Engineer: A phenylalanine on a helix stands out at this site, with a strand and a glutamate-bearing loop nearby. The target is a DUF1667 domain-containing protein from Bacillota, and the binder is a nanobody.

Target sequence: MRELTCIRCPMGCVMSIEEKDGQFIVTGNTCPRGREYAVSEMTNPVRTFSVAVRVKGGDRGAVAVRVDGAVNKKYILPVADFARHMTLTAPVKEGQIIAENVLGSGANLIATAAVNGVER

Starting binder: DVQLVESGGGLVQPGGSLRLSCAASGRTSSIRVTGWFRQAPGKAREFVVAINRYGASIDAVSLEGRFTISRDNAKNTVYLQINSLRPEDTAVYYCASSRSGFGPGLYEPDFYDYWGQGTLVTVSS

The two are predicted to dock like this:
């Protein structure tokens, strides 16, 4: 038996979920979306996250980048490690795509802020 | 259906710099990643650096940032700037491209679908 707090509405229901005979038994949810969330967390846990990426030639040496959608949590550490080896060249625009479908995760990696170039 | 032609190789002295070019033609819209490999005599091809279509790059850690990749989309050309050249940089440099975006196999030759014929860089005193 596992406990989860629903994030699908402001109620924040504390739910219990248990797998029995190949089915999920969910209690404590106030609405059907709470059950959907609990089952999803047990079968396909997804997360959003951000990491820093190096920037060359900019007014800053790094920028935070994020996935543009939720990805299976198994991708968090591999993508973070992959991003540690990347370099961007200024200028960088807010929302700029850095890598598409990063590591096959289903999400793009995008810049969260602008980095201006350093003029000569 | 994609052709890659390297140029810019030659003889340079240690400490010098060189810029290699990789011109792409054909179905260039299919290219997601372009990379550089090198092959010294008697050795396997070695990953140097790659750049994706968005300008993000990844280089080999062992090369200590001496190799800088860039692209000119208007010319369908990718450049490799090599600085502080050393005799151990002597190799044939190959341009390669892939229809796949950055992925786990990026460091391996099998990731790349198209290859150029290579351009020789010789570093001698």
């Amino acid at each position: 038996m596992r406990e989860l707090t629903c994030i699908r509405c402001p109620m924040g229901c504390v739910m219990s979920i248990e797998e029995k005979d190949g089915q999920f038994i969910v209690t404590g949810n106030t609405c059907p979306r709470g059950r959907e969330y609990a089952v999803s967390e047990m079968t396909n846990p997804v997360r959003t996250f951000s990491v820093a990426v190096r920037v060359k030639g900019g007014d800053r040496g790094a920028v935070a980048v994020r996935v543009d959608g939720a990805v299976n949590k198994k991708y968090i550490l591999p993508v973070a490690d992959f991003a540690r080896h990347m370099t961007l060249t200024a200028p960088v625009k807010e929302g700029q795509i850095i890598a598409e479908n990063v590591l096959g995760s289903g999400a793009n990696l995008i810049a969260t802020a602008a980095v201006n170039g350093v003029e000569r | 259906d994609v052709q890659l032609v390297e140029s810019g190789g030659g003889l340079v002295q240690p400490g010098g710099s060189l810029r290699l070019s990789c011109a792409a033609s054909g179905r260039t819209s299919s290219i997601r990643v372009t990379g550089w490999f090198r092959q010294a005599p008697g050795k396997a091809r070695e990953f140097v650096v790659a750049i994706n279509r968005y300008g993000a790059s990844i280089d080999a850690v062992s090369l200590e940032g001496r190799f800088t990749i860039s692209r000119d989309n208007a010319k369908n050309t990718v450049y490799l700037q090599i600085n502080s050249l050393r005799p151990e940089d002597t190799a044939v440099y190959y341009c390669a491209s892939s229809r796949s975006g950055f992925g786990p196999g990026l460091y391996e030759p099998d990731f790349y679908d198209y290859w150029g014929q290579g351009t020789l860089v010789t570093v001698s005193s």

Analyst: Every structure and binding effect we discuss is computed, not measured. Numbering is sequential along each chain, with no antibody scheme. The binder's I58, F102 and L106 gather around that phenylalanine, target F82, while its R32, N52 and Y54 meet the target loop from I97 to E100.

Engineer: The starting binder is the current lead. Its N52, in CDR2, hydrogen-bonds to the backbone of target I98. How would binding shift with N52Q?

Analyst: It is predicted to weaken sharply. The candidate has no reliable placement on the target, so its contacts are unknown. Glutamine keeps the amide but adds a carbon, which may overshoot a backbone partner with little freedom to move.

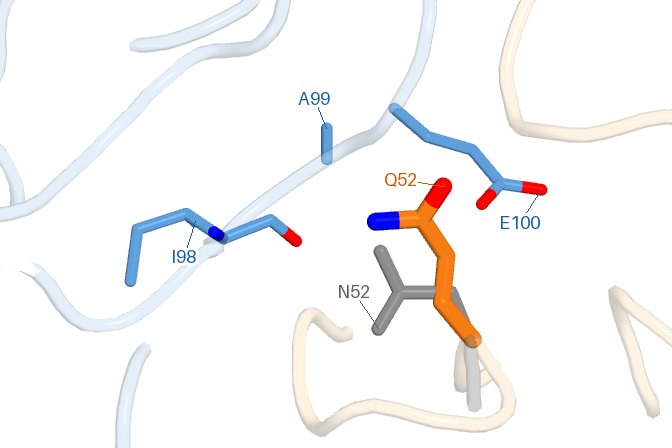
N52Q laid onto the earlier design's pose near target I98, A99 and E100, with the old side chain gray, the new one orange and target residues blue. Each close-up shows one of several predicted models, with close polar atoms joined by dashes; the description keeps to bonds found in a majority of the models.

Engineer: Binder S57, also in CDR2, pairs backbone to backbone with target T87, and its side chain bonds to that backbone too. Is binding gained or reduced with S57D?

Analyst: Neither; predicted binding is about unchanged. Aspartate keeps the backbone pairing and trades the side-chain bond for a salt bridge with target K56. The gain and loss may cancel, and S57 stays.

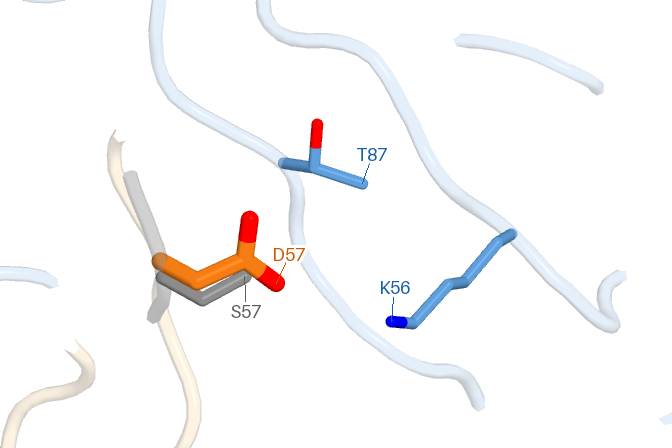
S57D with target K56 and T87.

Engineer: In CDR2, Y54 rests against target I97, I98 and E100 and hydrogen-bonds to E100. What does Y54F do to affinity, together with S57N at the T87 contact?

Analyst: Nothing meaningful in the predictions, so neither is kept. F54 holds the packing without the hydrogen bond, while N57 preserves the bonds to T87 and also leans on it. The tyrosine hydroxyl looks dispensable here, though N57 could be compensating.

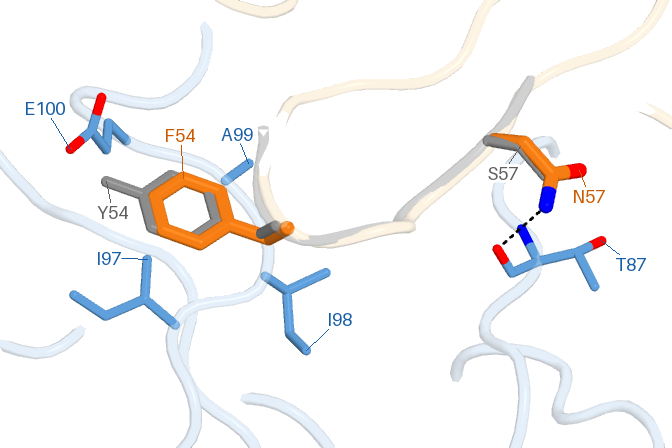
Y54F and S57N with target T87, I97, I98, A99 and E100.

Engineer: Would Y54D, replacing that same loop-facing ring, help or hurt the interaction?

Analyst: It is expected to hurt badly, and no trustworthy bound arrangement emerges. Aspartate probably leaves the target's isoleucines uncovered while bringing a negative charge close to its E100.

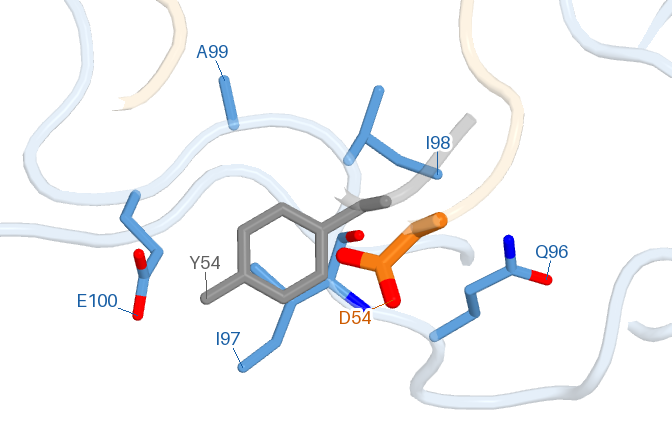
Y54D with target Q96, I97, I98, A99 and E100.

Engineer: Does a candidate with Y54H at that spot retain less affinity than the current lead?

Analyst: No, its computed affinity is about the same. Histidine lies against target I97, I98 and E100 without the hydrogen bond, which suggests that a flat ring matters more than the hydroxyl. Y54 remains.

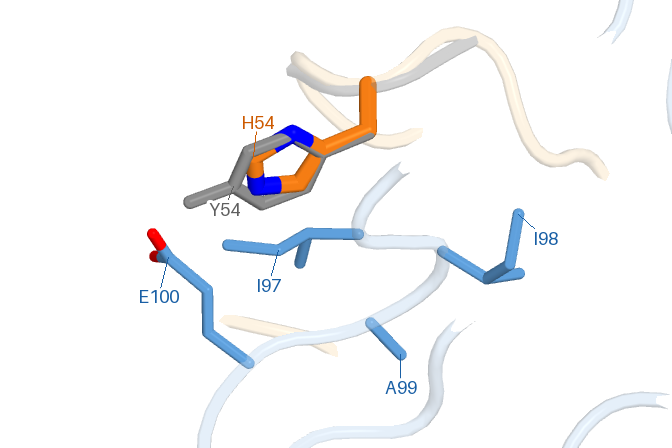
Y54H with target I97, I98, A99 and E100.

Engineer: Next door, binder R53 only grazes target E100. Does R53K weaken or strengthen binding?

Analyst: Neither; modelled binding is steady, and R53 stays. Lysine grazes E100 too, and keeping the charge at such a marginal contact presumably changes little.

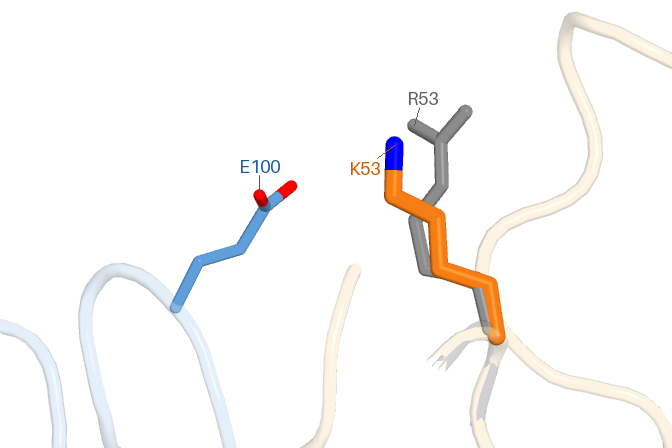
R53K with target E100.

Engineer: In CDR3, F102 sits against target F82 and M86. How would binding shift if the binder took on F102P?

Analyst: The prediction is that it weakens. Proline still meets F82 but no longer reaches M86. It likely covers too little of this nonpolar patch, and may also constrain the binder's loop.

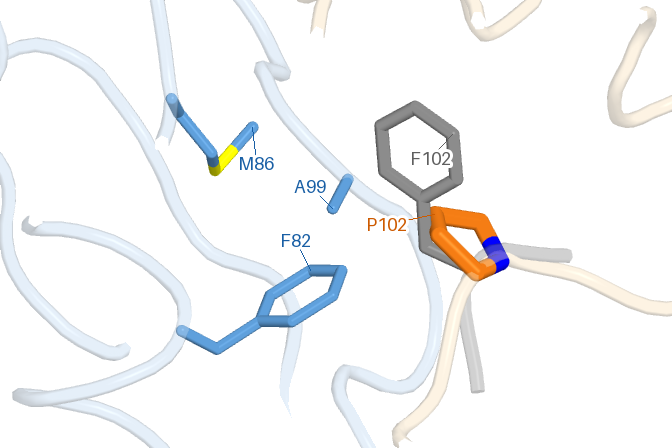
F102P with target F82, M86 and A99.

Engineer: Binder Y54 covers the target loop, and D59, also in CDR2, brushes target H85. Is binding gained or reduced with Y54Q plus D59N?

Analyst: Reduced, by prediction. Q54 keeps the loop packing and the hydrogen bond to E100, but N59 has no lasting contact, and binder R32 loses its salt bridge with E100. Glutamine may be a poor stand-in for a ring, though the two replacements cannot be separated.

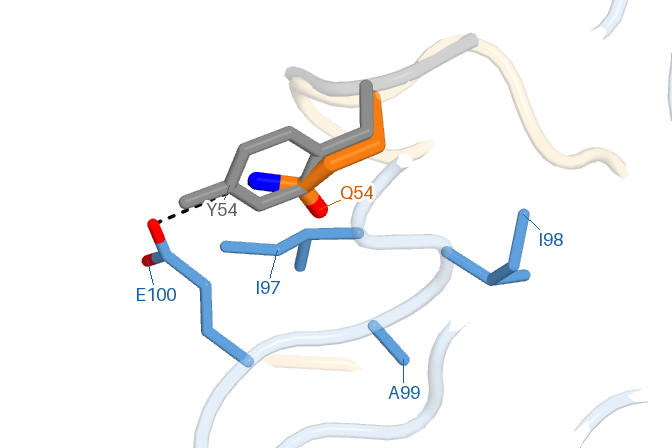
Y54Q with target I97, I98, A99 and E100.

Engineer: A56 in CDR2 lightly contacts target M86, T87, L88 and I98. What does A56G do to affinity?

Analyst: It lowers the predicted affinity. Glycine stays near M86, T87 and L88 but loses I98. The alanine methyl may fill a small hollow, or glycine may make CDR2 too flexible.

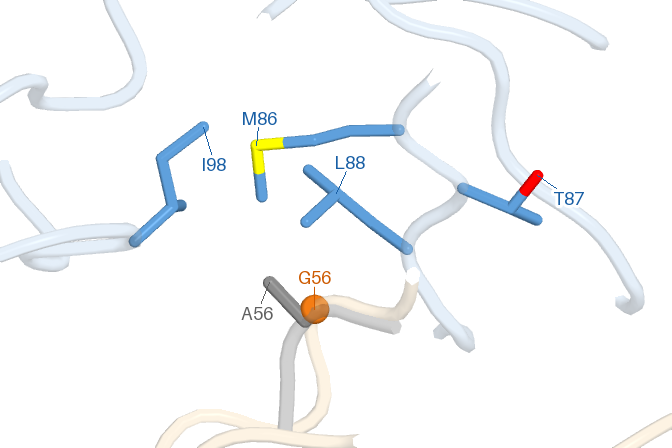
A56G with target M86, T87, L88 and I98.

Engineer: Back to binder Y54 on the target loop and S57 on the strand at T87. Would Y54E with S57R help or hurt?

Analyst: The pair is predicted to hurt greatly, leaving no dependable pose to inspect. An acid facing target E100 could be repelled, as suspected for Y54D, but the bulky arginine may contribute too.

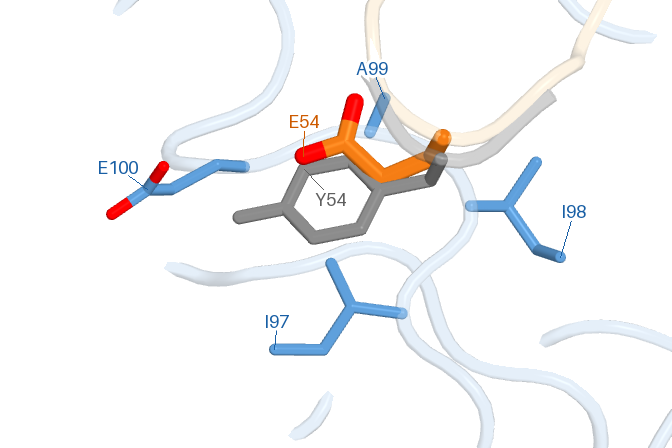
Y54E with target I97, I98, A99 and E100.

Engineer: R32, in CDR1, forms a salt bridge with target E100. Does the R32N candidate retain less affinity than the current lead, still the starting binder?

Analyst: No, it is predicted to hold more, and it becomes the current lead. N32 only skims E100. Elsewhere, binder V61 settles against target H85, and binder I58 loses its packing with target M86. That suggests a small repositioning, but the contacts do not clearly explain the gain.

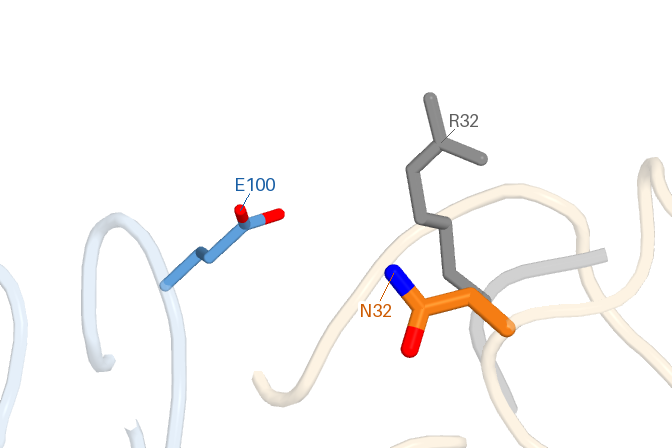
R32N with target E100.

Engineer: S30, also in CDR1, has no consistent contact with the target. Does S30E weaken or strengthen binding?

Analyst: Neither, as modelled. The glutamate finds no partner either and probably faces solvent. It is not carried forward.

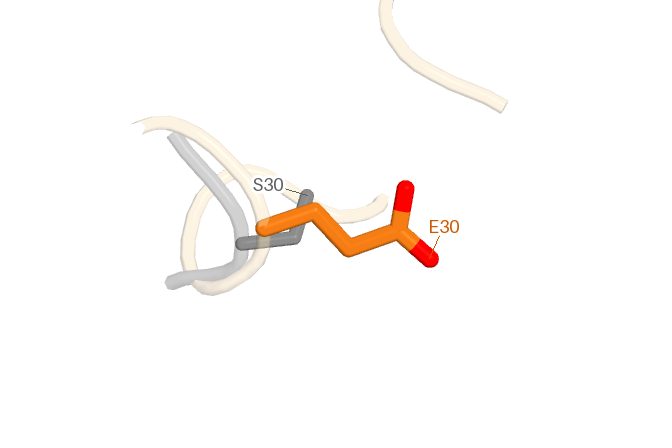
S30E, with no target residue close enough to be drawn.

Engineer: G101 in CDR3 also lacks a regular partner on the target. How would binding shift with G101Y?

Analyst: It is expected to strengthen, and Y101 joins N32 in the current lead. The new ring lies against target E100 and N101. Binder I58 regains target M86 and binder P104 picks up target F82, while the V61 contact with H85 goes, as does a backbone hydrogen bond between binder F102 and target L103. Covering more of the target loop plausibly outweighs those losses.

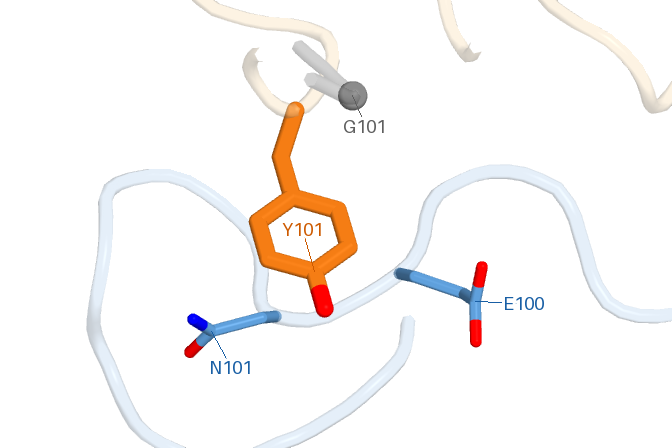
G101Y with target E100 and N101.

Engineer: Beside it, binder F102 still rests on target F82 and M86. Is binding gained or reduced with F102W?

Analyst: Greatly reduced, according to the prediction. Tryptophan keeps F82 but meets target A99 in place of M86. The larger ring probably cannot sit where phenylalanine does. Proline lost M86 too, so fit seems to count for more than size.

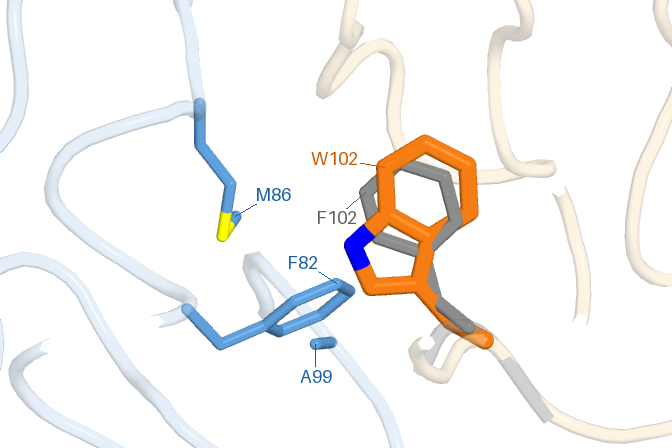
F102W with target F82, M86 and A99.

Engineer: Binder Y54 covers the target loop and bonds to E100, while Y107 in CDR3 just reaches target H85. What do Y54F and Y107F together do to affinity?

Analyst: They lower the computed affinity. F54 keeps its packing but lacks the hydrogen bond, F107 has no stable contact, and binder R53 gains a salt bridge with E100. The earlier tolerance of Y54F casts suspicion on Y107F, but that was a different background, so either hydroxyl could matter.

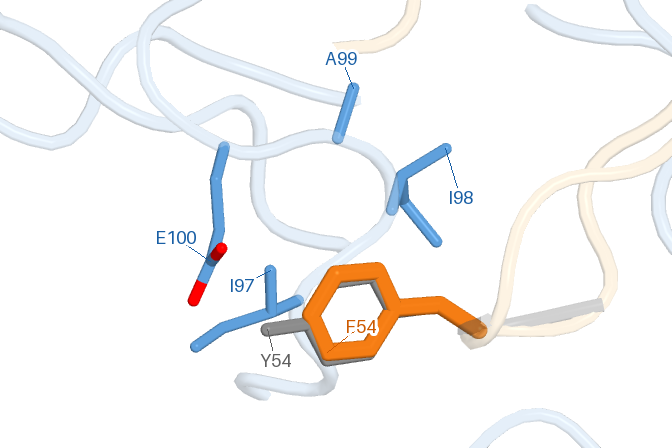
Y54F with target I97, I98, A99 and E100.

Engineer: In the current lead, A56 brushes target T87, L88 and I98, and F102 covers target F82 and M86. Would A56Y with F102L help or hurt?

Analyst: Predicted binding suffers severely, with no credible placement for the candidate. Tyrosine may be too large for alanine's space, and leucine may fit the nonpolar patch less well. Neither can be blamed alone.

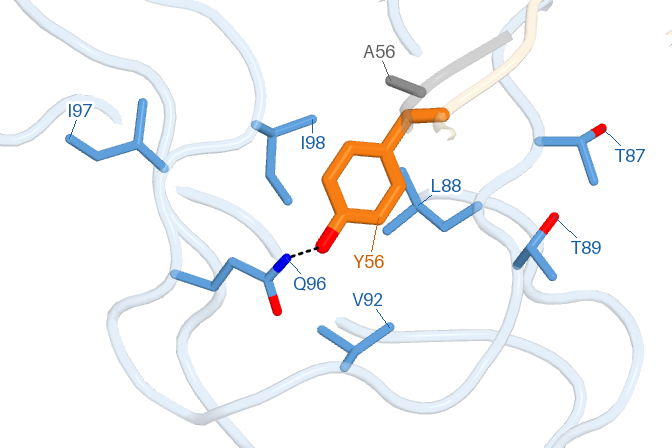
A56Y with target T87, L88, T89, V92, Q96, I97 and I98.

Engineer: Binder N32 skims target E100, and G103 in CDR3 lightly meets target F82 and L103. Does a candidate with N32R and G103S retain less affinity than the current lead?

Analyst: No, its predicted affinity is higher, and both replacements are carried forward. The restored R32 forms its salt bridge with E100 again, while S103 makes the same faint contacts as glycine. Serine may steady CDR3, or the bridge may be worth more with Y101 present. Since removing arginine was favorable earlier, its value is uncertain, and neither replacement gets sole credit.

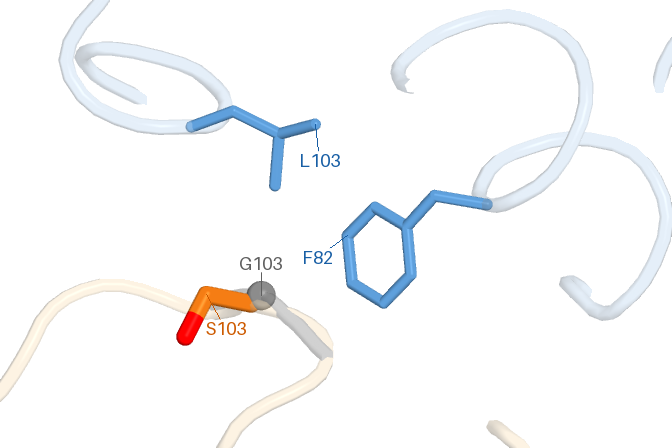
G103S with target F82 and L103.

Engineer: L106, in CDR3, presses against target F82. Does L106R weaken or strengthen binding?

Analyst: It weakens modelled binding, so L106 stays. Arginine hardly reaches F82, and its charged, flexible side chain is probably a poor substitute for leucine's compact nonpolar surface.

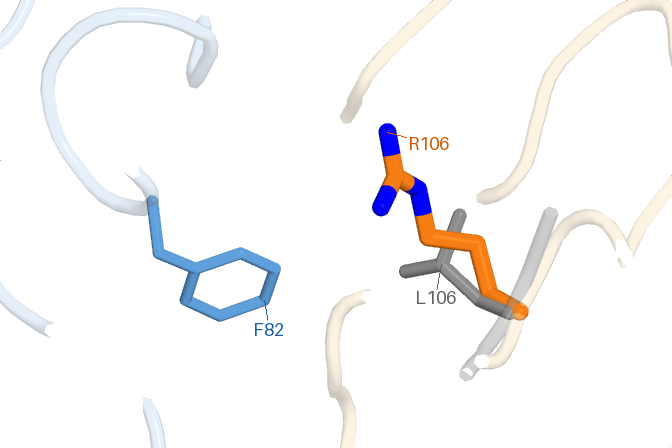
L106R with target F82.

Engineer: Which design comes out best overall?

Analyst: The starting binder with G101Y and G103S, position 32 having returned to arginine. It is predicted to bind far better than the start, and its interface is modelled with confidence.

Final binder: DVQLVESGGGLVQPGGSLRLSCAASGRTSSIRVTGWFRQAPGKAREFVVAINRYGASIDAVSLEGRFTISRDNAKNTVYLQINSLRPEDTAVYYCASSRSYFSPGLYEPDFYDYWGQGTLVTVSS

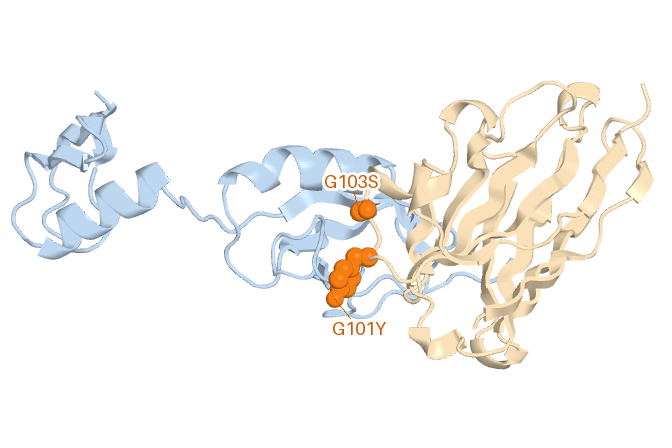
The whole final complex, with the target pale blue, the binder pale orange and the side chains that differ from the start, Y101 and S103, as orange spheres.

Engineer: So what does this target want from a binder?

Analyst: The predictions favor closely fitted nonpolar side chains around target F82, supplied by binder I58, F102, P104 and L106, with I58 and F102 also covering target M86. Along the target loop, they favor asparagine at binder position 52 for the bond to the I98 backbone, a flat ring at 54, and tyrosine at 101 against E100 and N101. Binder position 57 tolerates serine, aspartate and apparently asparagine, all of which keep the backbone pairing with target T87. Alanine suits binder position 56, and R32 with S103 is favored as a pair.

They disfavor a longer amide at binder position 52, an acid at 54, glycine at 56, proline or tryptophan at 102, and arginine at 106. A bulky residue at 56 is suspect too, although that evidence comes only from a double replacement.